Researcher: The target is chorismate mutase from Pantoea, possibly a single domain of it.

Target sequence: MTHFTTILFSSLFVCCNVFAGPVSSVALGTLSTALNERMQVMKEVAGYKAQHHLPIEDLPREQQVMQSMLKNAEQAGLEPHSVEPFVHALMNASKAIQYRYRADWLSVPDNAAVRDLADTRQQIQRLDSQLLNAIGQQLLAGGFPHAERAWLASQLTAANLSEGDKNSLLTSLASIRRSQ

Starting binder: VARRDPFDFAYYARELRSAKRALHNNRFFSRGNSEETFEIFKKFRERLARRSGPDNFDFFFAL

Computed backbone of the complex, before any changes:
Amino acid sequence: MTHFTTILFSSLFVCCNVFAGPVSSVALGTLSTALNERMQVMKEVAGYKAQHHLPIEDLPREQQVMQSMLKNAEQAGLEPHSVEPFVHALMNASKAIQYRYRADWLSVPDNAAVRDLADTRQQIQRLDSQLLNAIGQQLLAGGFPHAERAWLASQLTAANLSEGDKNSLLTSLASIRRSQ
Amino acid sequence: VARRDPFDFAYYARELRSAKRALHNNRFFSRGNSEETFEIFKKFRERLARRSGPDNFDFFFAL
């Protein structure tokens, strides 16, 4: 009897803009948390680099990060070449956030304490492993169709992460494949 | 508007040039997102000029 009202709810959801509603699995939830934390940590990275007069862009370091993340992707059961666009989008978003903080601090200085970069990079390494594992599990749980990507977009709330950065990052998830 | 740290201006000026180079080479921004990356460069440039004072900025960059 009450199950027939489910059809009405489905119709109302389409008409009531329910597409942005939560659609999550454990893996998708883990992925959103790890991504958001990784983006948030870029504030500390930018702060450390500003204090020590270090460049934001470091192409040799970025090449090492790419190689490390492709190894982690393989260990997570992902085909390494399919992950490259995602890693590029992630690093580009990270640099963009750092430059936006740098610009913000020219107008409104921020004296927040910053951890040593080695400690922050250890956190990033753990987050990178967690997000790649979660991607692997989410591909087994239905992958990244439009509803899952829209839900992820709603969870990425880190400051100085733009809609363009989000779009590139989330689009790159659609091309990721498992090794199997 | 004068800054006490002489390396602060030179450091930020170098980073502005590096951001411009990354924009030109499409390394700094997401694919197809050149407008947002251009706004980062523009924001950085405007705020650096304001912080350093117009005389120092105009002299250093010869703009």
């Amino acid at each position: 009897m009450t199950h027939f009202t489910t059809i009405l709810f489905s119709s109302l959801f389409v008409c009531c803009n329910v597409f942005a509603g939560p659609v999550s699995s454990v893996a998708l939830g883990t992925l959103s948390t790890a991504l958001n934390e990784r983006m948030q940590v870029m504030k500390e990275v930018a702060g450390y680099k500003a204090q020590h007069h270090l460049p934001i862009e470091d192409l040799p370091r970025e090449q090492q990060v790419m190689q490390s993340m492709l190894k982690n992707a393989e260990q997570a059961g992902l085909e390494p070449h399919s992950v490259e666009p995602f890693v590029h989008a992630l690093m580009n978003a990270s640099k963009a956030i750092q430059y936006r903080y740098r610009a913000d601090w020219l107008s409104v200085p921020d004296n927040a304490a910053v951890r040593d970069l080695a400690d922050t990079r250890q956190q990033i390494q753990r987050l990178d492993s967690q997000l790649l594992n979660a991607i692997g599990q989410q591909l087994l749980a239905g992958g990244f169709p439009h509803a899952e990507r829209a839900w992820l977009a709603s969870q990425l709330t880190a400051a100085n992460l733009s809609e363009g950065d989000k779009n590139s990052l989330l689009t790159s998830l659609a091309s990721i494949r498992r090794s199997q | 508007v004068a800054r006490r740290d002489p390396f602060d201006f030179a450091y930020y000026a170098r980073e502005l040039r590096s951001a411009k180079r990354a924009l030109h080479n499409n390394r700094f921004f997401s694919r197809g997102n050149s407008e947002e990356t251009f706004e980062i460069f523009k924001k950085f440039r405007e705020r650096l000029a304001r912080r350093s004072g117009p005389d120092n900025f105009d002299f250093f960059f010869a703009l």

Modeller: Every structure and binding outcome here is a prediction from modelled complexes, not a measurement.

Researcher: Does changing the binder's Val1 to Met weaken or strengthen binding?

Modeller: It is predicted to weaken it. The edit lengthens a hydrophobic side chain in the loop at the binder's N-terminus. Neither design has a reliable placement on the target, so contacts cannot explain the difference. The starting binder remains the current lead.

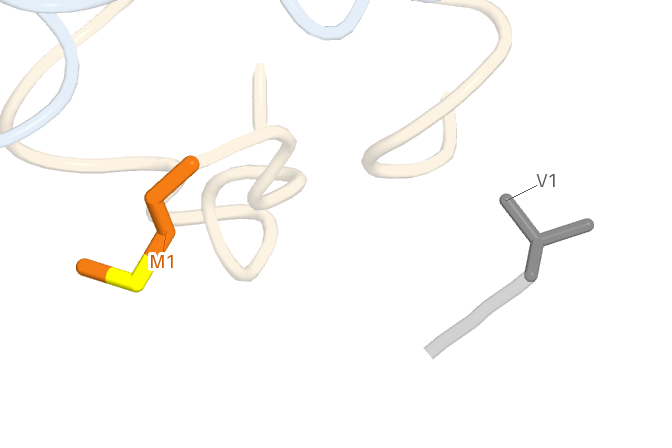
Val1 to Met, with the old binder overlaid on the new pose; close-ups show old side chains gray, new ones orange and target residues blue, though none is near enough here. Dashes in these pictures mark polar contacts in a single prediction; the text counts only contacts that most of the models share.

Researcher: Do Asp8 to His and Tyr11 to Gln together weaken binding?

Modeller: Yes, the prediction is weaker. A binder loop loses a negative charge and helix 1 loses an aromatic ring. With the pose still uncertain and the edits paired, neither can take the blame alone. Both are dropped.

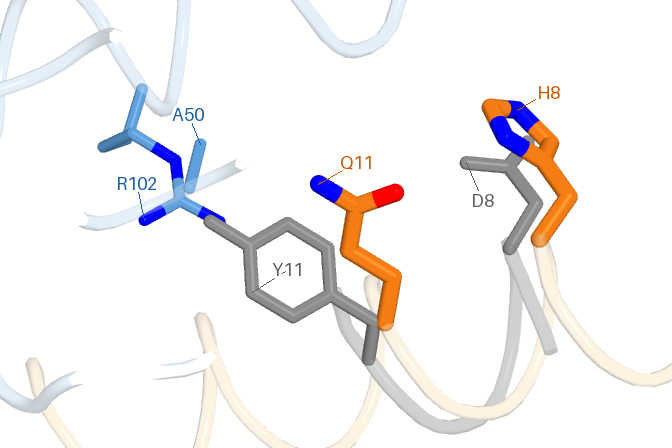
Asp8 to His and Tyr11 to Gln, old binder overlaid on the new pose, with the target's Ala50 and Arg102.

Researcher: Is Tyr12 to Ser tolerated without loss of affinity?

Modeller: No, predicted affinity falls, so Tyr stays. Ser is much shorter and less favorable in a helix, which might matter in helix 1, but there are no dependable contacts to check that against.

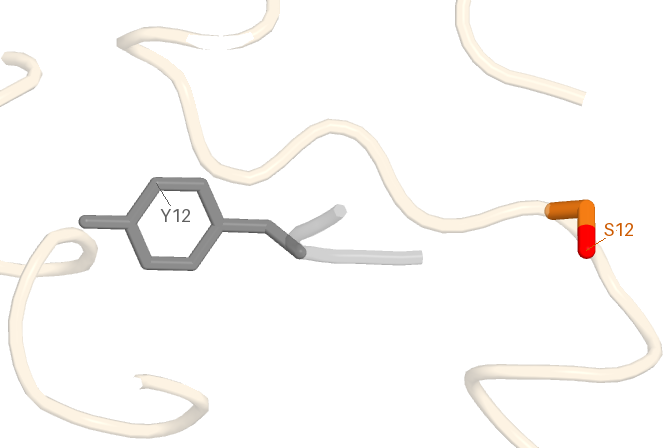
Tyr12 to Ser, with the old binder overlaid on the new pose.

Researcher: What is the verdict on Arg27 to Asp with Arg47 to Gln?

Modeller: Detrimental in the prediction, and neither is kept. The pair reverses a positive charge in a binder loop and removes another from helix 2. The docking is unresolved, and their effects cannot be separated.

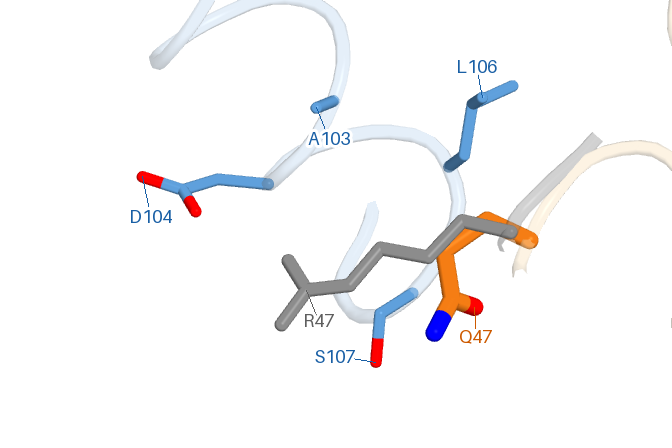
Arg47 to Gln, with the target's Ala103, Asp104, Leu106 and Ser107.

Researcher: Does Asn33 to Gln weaken or strengthen binding?

Modeller: Neither; computed binding is about steady. This helix 2 residue keeps its amide and grows by a methylene, a mild change. The placement is no clearer, and the current lead keeps Asn.

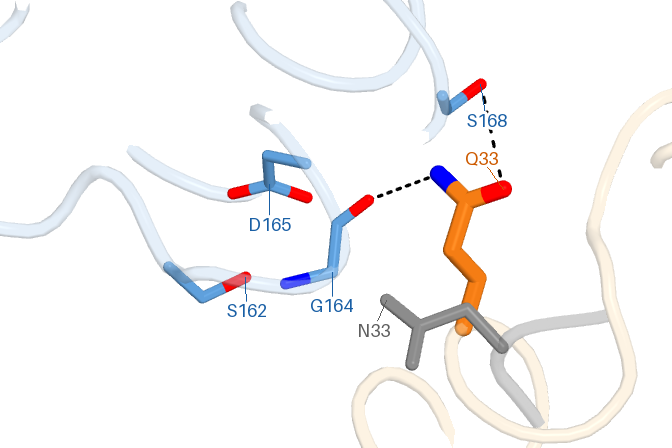
Asn33 to Gln, with the target's Ser162, Gly164, Asp165 and Ser168.

Researcher: Does Arg51 to Met weaken binding?

Modeller: Yes, it is expected to, so Arg stays. Met preserves a long, flexible side chain in helix 2 but has no charge. The complex is too uncertain to show what that charge might do.

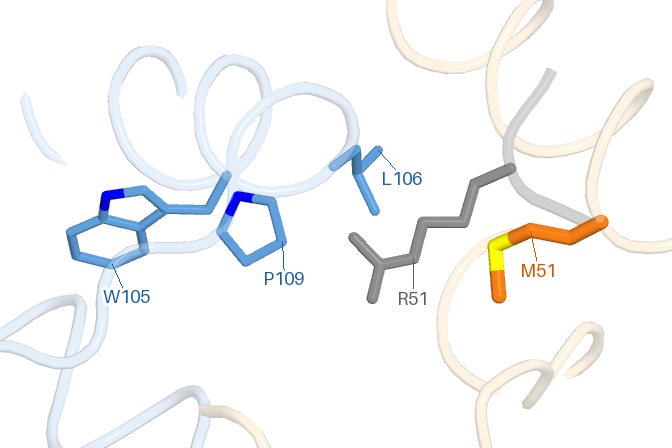
Arg51 to Met, with the target's Trp105, Leu106 and Pro109.

Researcher: Is Arg27 to Glu tolerated?

Modeller: No, modelled affinity drops and the edit is discarded. This time the loop's charge reversal comes alone. Both designs with an acid here fare worse, suggesting that negative charge is unwelcome, though neither has a trustworthy pose.

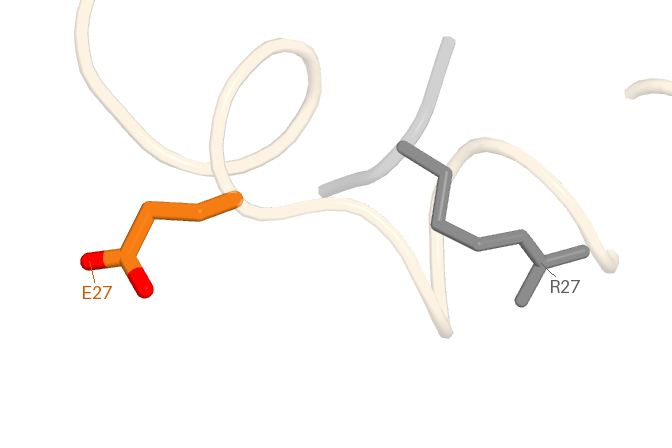
Arg27 to Glu, with the old binder overlaid on the new pose.

Researcher: And the verdict on Arg51 to Ala?

Modeller: Predicted to be detrimental, so it is not kept. Ala and Met both suit helices, and both lose to Arg. I would infer that its charged tip is useful, although no reliable contact confirms it.

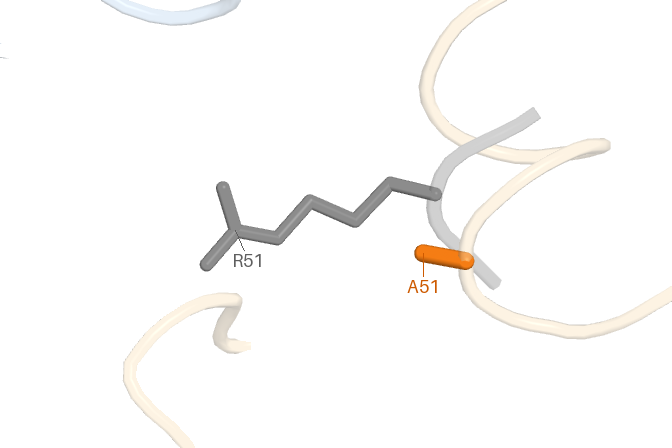
Arg51 to Ala, with the old binder overlaid on the new pose.

Researcher: Does Phe44 to Gln weaken or strengthen binding?

Modeller: It weakens computed binding, and Phe stays. A polar amide replaces a hydrophobic ring in helix 2. That could cost packing within the binder or against the target; the unsettled pose cannot tell us which.

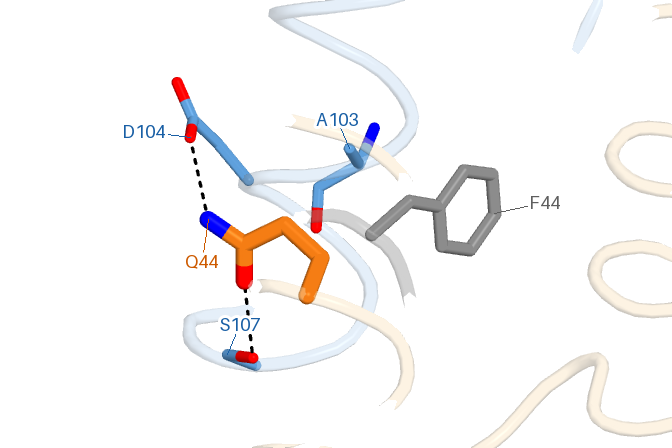
Phe44 to Gln, old binder overlaid on the new pose, with the target's Ala103, Asp104 and Ser107.

Researcher: Does Ser30 to Asp weaken binding?

Modeller: No, predicted binding looks about the same. The binder loop seems to accept a negative charge at this position, but its docking remains doubtful. With nothing gained, the current lead is unchanged.

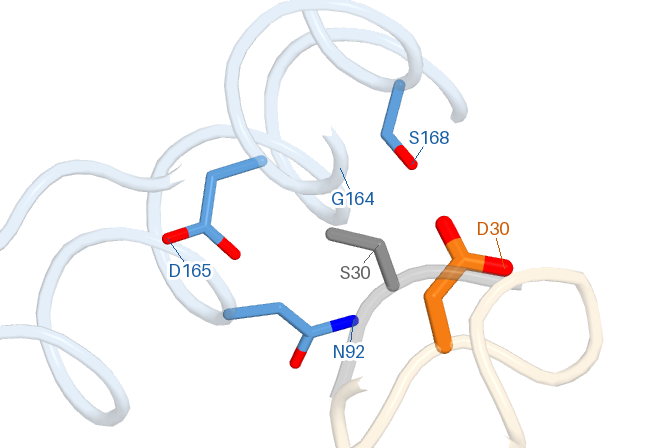
Ser30 to Asp, with the target's Asn92, Gly164, Asp165 and Ser168.

Researcher: Can the binder take Ile40 to Pro without losing affinity?

Modeller: No, a loss is predicted, so Ile stays. Pro lacks the backbone NH that a helix uses for hydrogen bonding, so it may distort helix 2. That is general chemistry, since neither design offers dependable contacts.

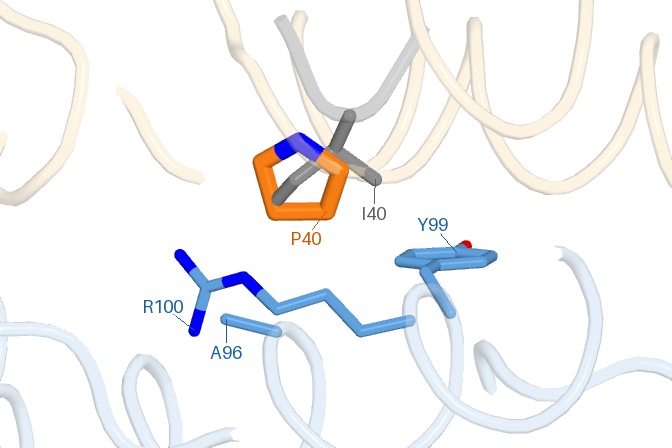
Ile40 to Pro, with the target's Ala96, Tyr99 and Arg100.

Researcher: What is the verdict on Tyr12 to Trp?

Modeller: Detrimental, as modelled, and it is set aside. Both the bulkier Trp and the smaller Ser fall short of Tyr in helix 1, so simply adding or removing bulk does not seem to help. The uncertain pose explains nothing further.

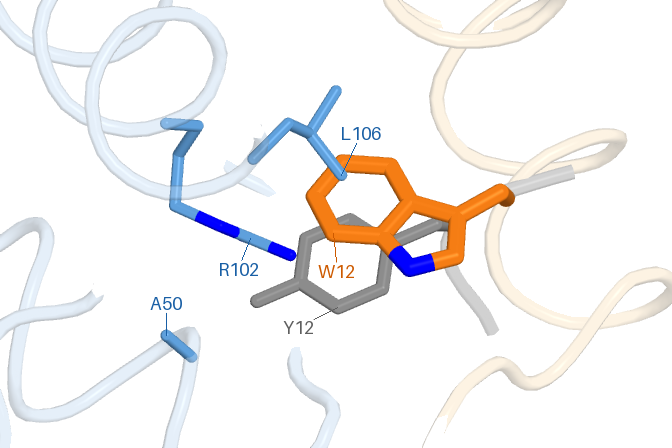
Tyr12 to Trp, with the target's Ala50, Arg102 and Leu106.

Researcher: Does Leu48 to Ile weaken or strengthen binding?

Modeller: The prediction is that it weakens it, so Leu stays. Ile is the same size but branches next to the backbone, which may suit helix 2 less well. No firm contacts are available to support that.

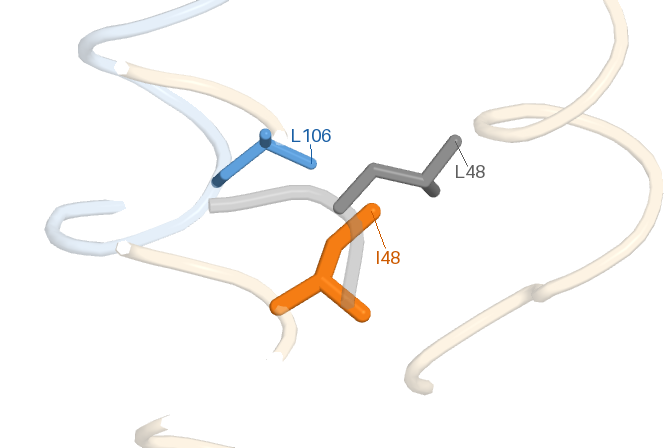
Leu48 to Ile, with the target's Leu106.

Researcher: Do Phe7 to Trp and Phe44 to Asn weaken binding?

Modeller: Yes, in the prediction, and both are dropped. A loop ring grows while helix 2 again trades its ring for an amide. The loss is consistent with Phe44 to Gln, but the pose is unresolved and Trp7 cannot be judged separately.

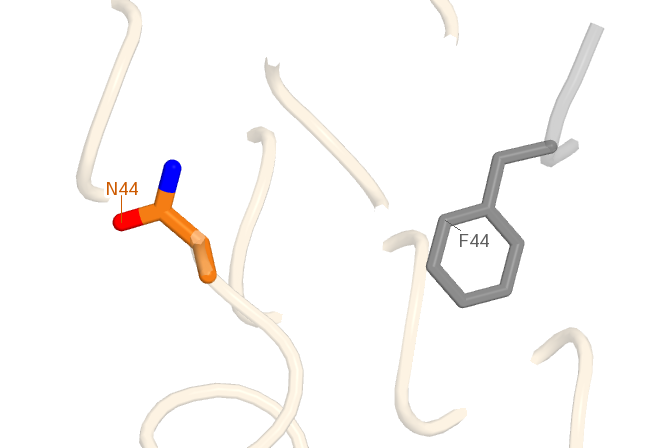
Phe44 to Asn, with the old binder overlaid on the new pose.

Researcher: Is Asp58 to Ala tolerated without loss of affinity?

Modeller: Yes, and predicted affinity improves greatly, making this design the current lead. The binder now has a credible placement on the target, yet Ala58, in helix 3, makes no consistent contact with it. Contacts at this position therefore do not explain the gain. Ala favors helices more than Asp and carries no charge, so it may steady the binder's fold.

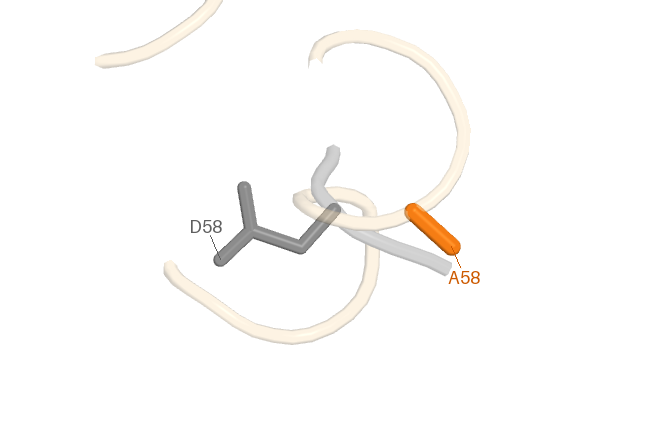
Asp58 to Ala, with no target residue near enough to draw.

Researcher: What is the verdict on Asp8 to Pro?

Modeller: Strongly detrimental in the prediction. In the current lead, the binder's Asp8 lies against the target's His53 and hydrogen bonds to it. With Pro, the whole placement becomes unreliable. Pro removes the carboxylate and restricts the backbone, so it may upset the shape of the loop as well as that contact. The current lead keeps Asp8 and Ala58.

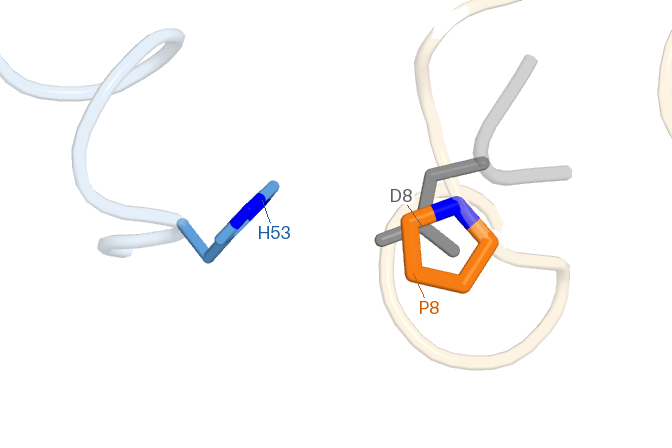
Asp8 to Pro, with the target's His53.

Researcher: Do Ala19 to Leu and Ile40 to Leu weaken or strengthen binding?

Modeller: Together they strengthen predicted binding, and both join the current lead. In helix 1, Leu19 rests against the target's Tyr99, as Ala did. In helix 2, Leu40 keeps Ile's contacts with the target's Tyr99 and Arg100 but no longer reaches Ala96. The binder's Arg27 also stops packing against the target's Glu57, and its Arg47 against Ala103.

Since no new partner appears, the gain might come from a snugger hydrophobic fit around the Tyr99 ring, or from Leu's liking for helices. Neither edit can be credited alone.

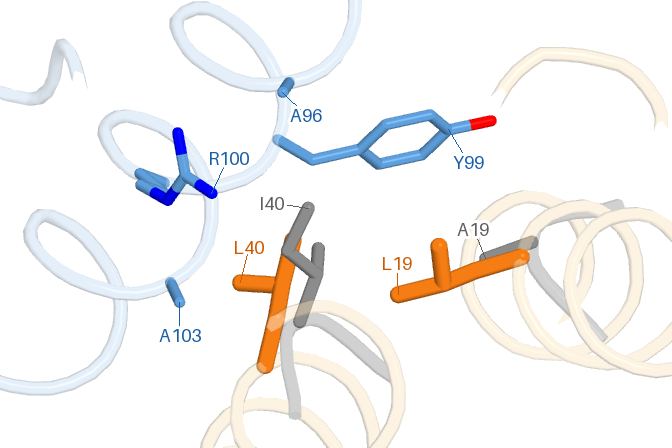
Ala19 to Leu and Ile40 to Leu, with the target's Ala96, Tyr99, Arg100 and Ala103.

Researcher: Does Tyr12 to Gln weaken binding?

Modeller: No, it is predicted to strengthen it, and the edit is kept. Gln12 sits against the target's Arg102 and Leu106 just as Tyr did. The contact changes come in the binder's N-terminal loop: Arg3 now touches the target's Gln51, while Arg4 forms a backbone-to-backbone hydrogen bond with Gln51 and leans on His53. The binder's Asp8 loses its hydrogen bond to His53.

Perhaps Gln is long enough to hold contacts that Ser might miss, yet slimmer than Tyr or Trp, letting the loop settle. That is tentative, because Ser and Trp were edits to the starting binder.

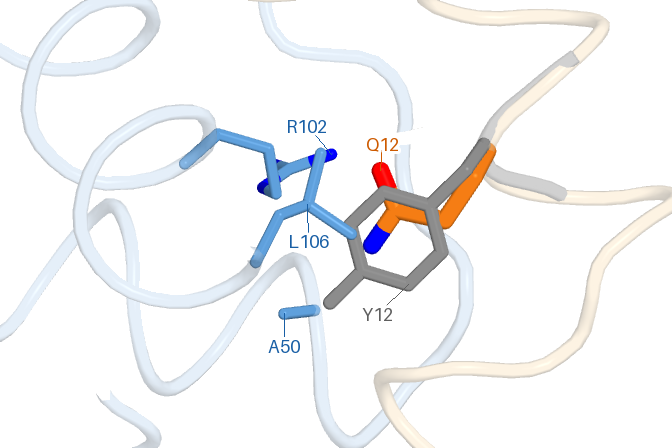
Tyr12 to Gln, with the target's Ala50, Arg102 and Leu106.

Researcher: Which design is best overall?

Modeller: This one, carrying Tyr12 to Gln, Ala19 to Leu, Ile40 to Leu and Asp58 to Ala. It is predicted to bind far better than the start, with a confidently modelled interface.

Final binder: VARRDPFDFAYQARELRSLKRALHNNRFFSRGNSEETFELFKKFRERLARRSGPDNFAFFFAL

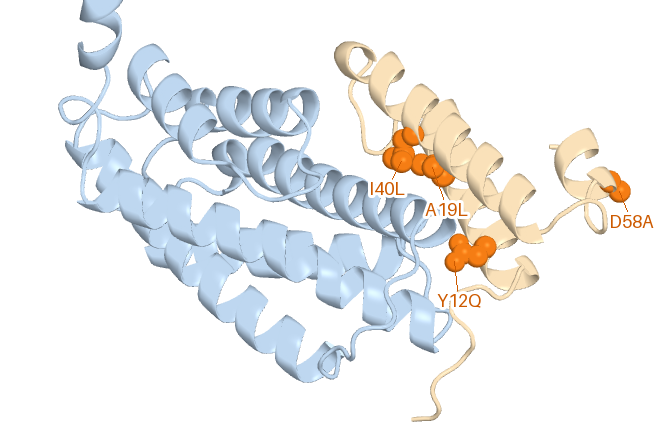
The final complex, with the target pale blue, the binder pale orange and side chains that differ from the start as orange spheres.

Researcher: What does this target want from a binder?

Modeller: The predictions favor hydrophobic cover along the target's helical stretch from Asn92 to Ser107. The binder's Leu19, Phe28, Leu40 and Phe44 gather around the target's Tyr99, and Phe29 meets its Ala96. The binder's Phe7, Gln12, Phe44 and Leu48 cover the target's Leu106.

Complementary charges accompany that packing. The binder's Glu15 and Glu36 form salt bridges with the target's Arg102 and Arg100, respectively, while its Arg27 and Arg47 pair with the target's Glu57 and Asp104. The target's stretch from Lys49 to Ile56 offers hydrogen bonds: to its backbone from the binder's Arg4, Tyr11 and Glu15, and to His53 from the binder's Arg4 and Asp5. These roles come from the final model, and many have no isolated edit behind them.

For the binder, the predictions favor Gln at 12, Leu at 19 and 40 together, and Ala at 58, away from the interface. They argue most strongly against Pro at 8. More tentatively, given the uncertain poses, they disfavor Pro at 40, acids at 27, polar amides at 44, Ser or Trp at 12, Ile at 48, and Met or Ala at 51.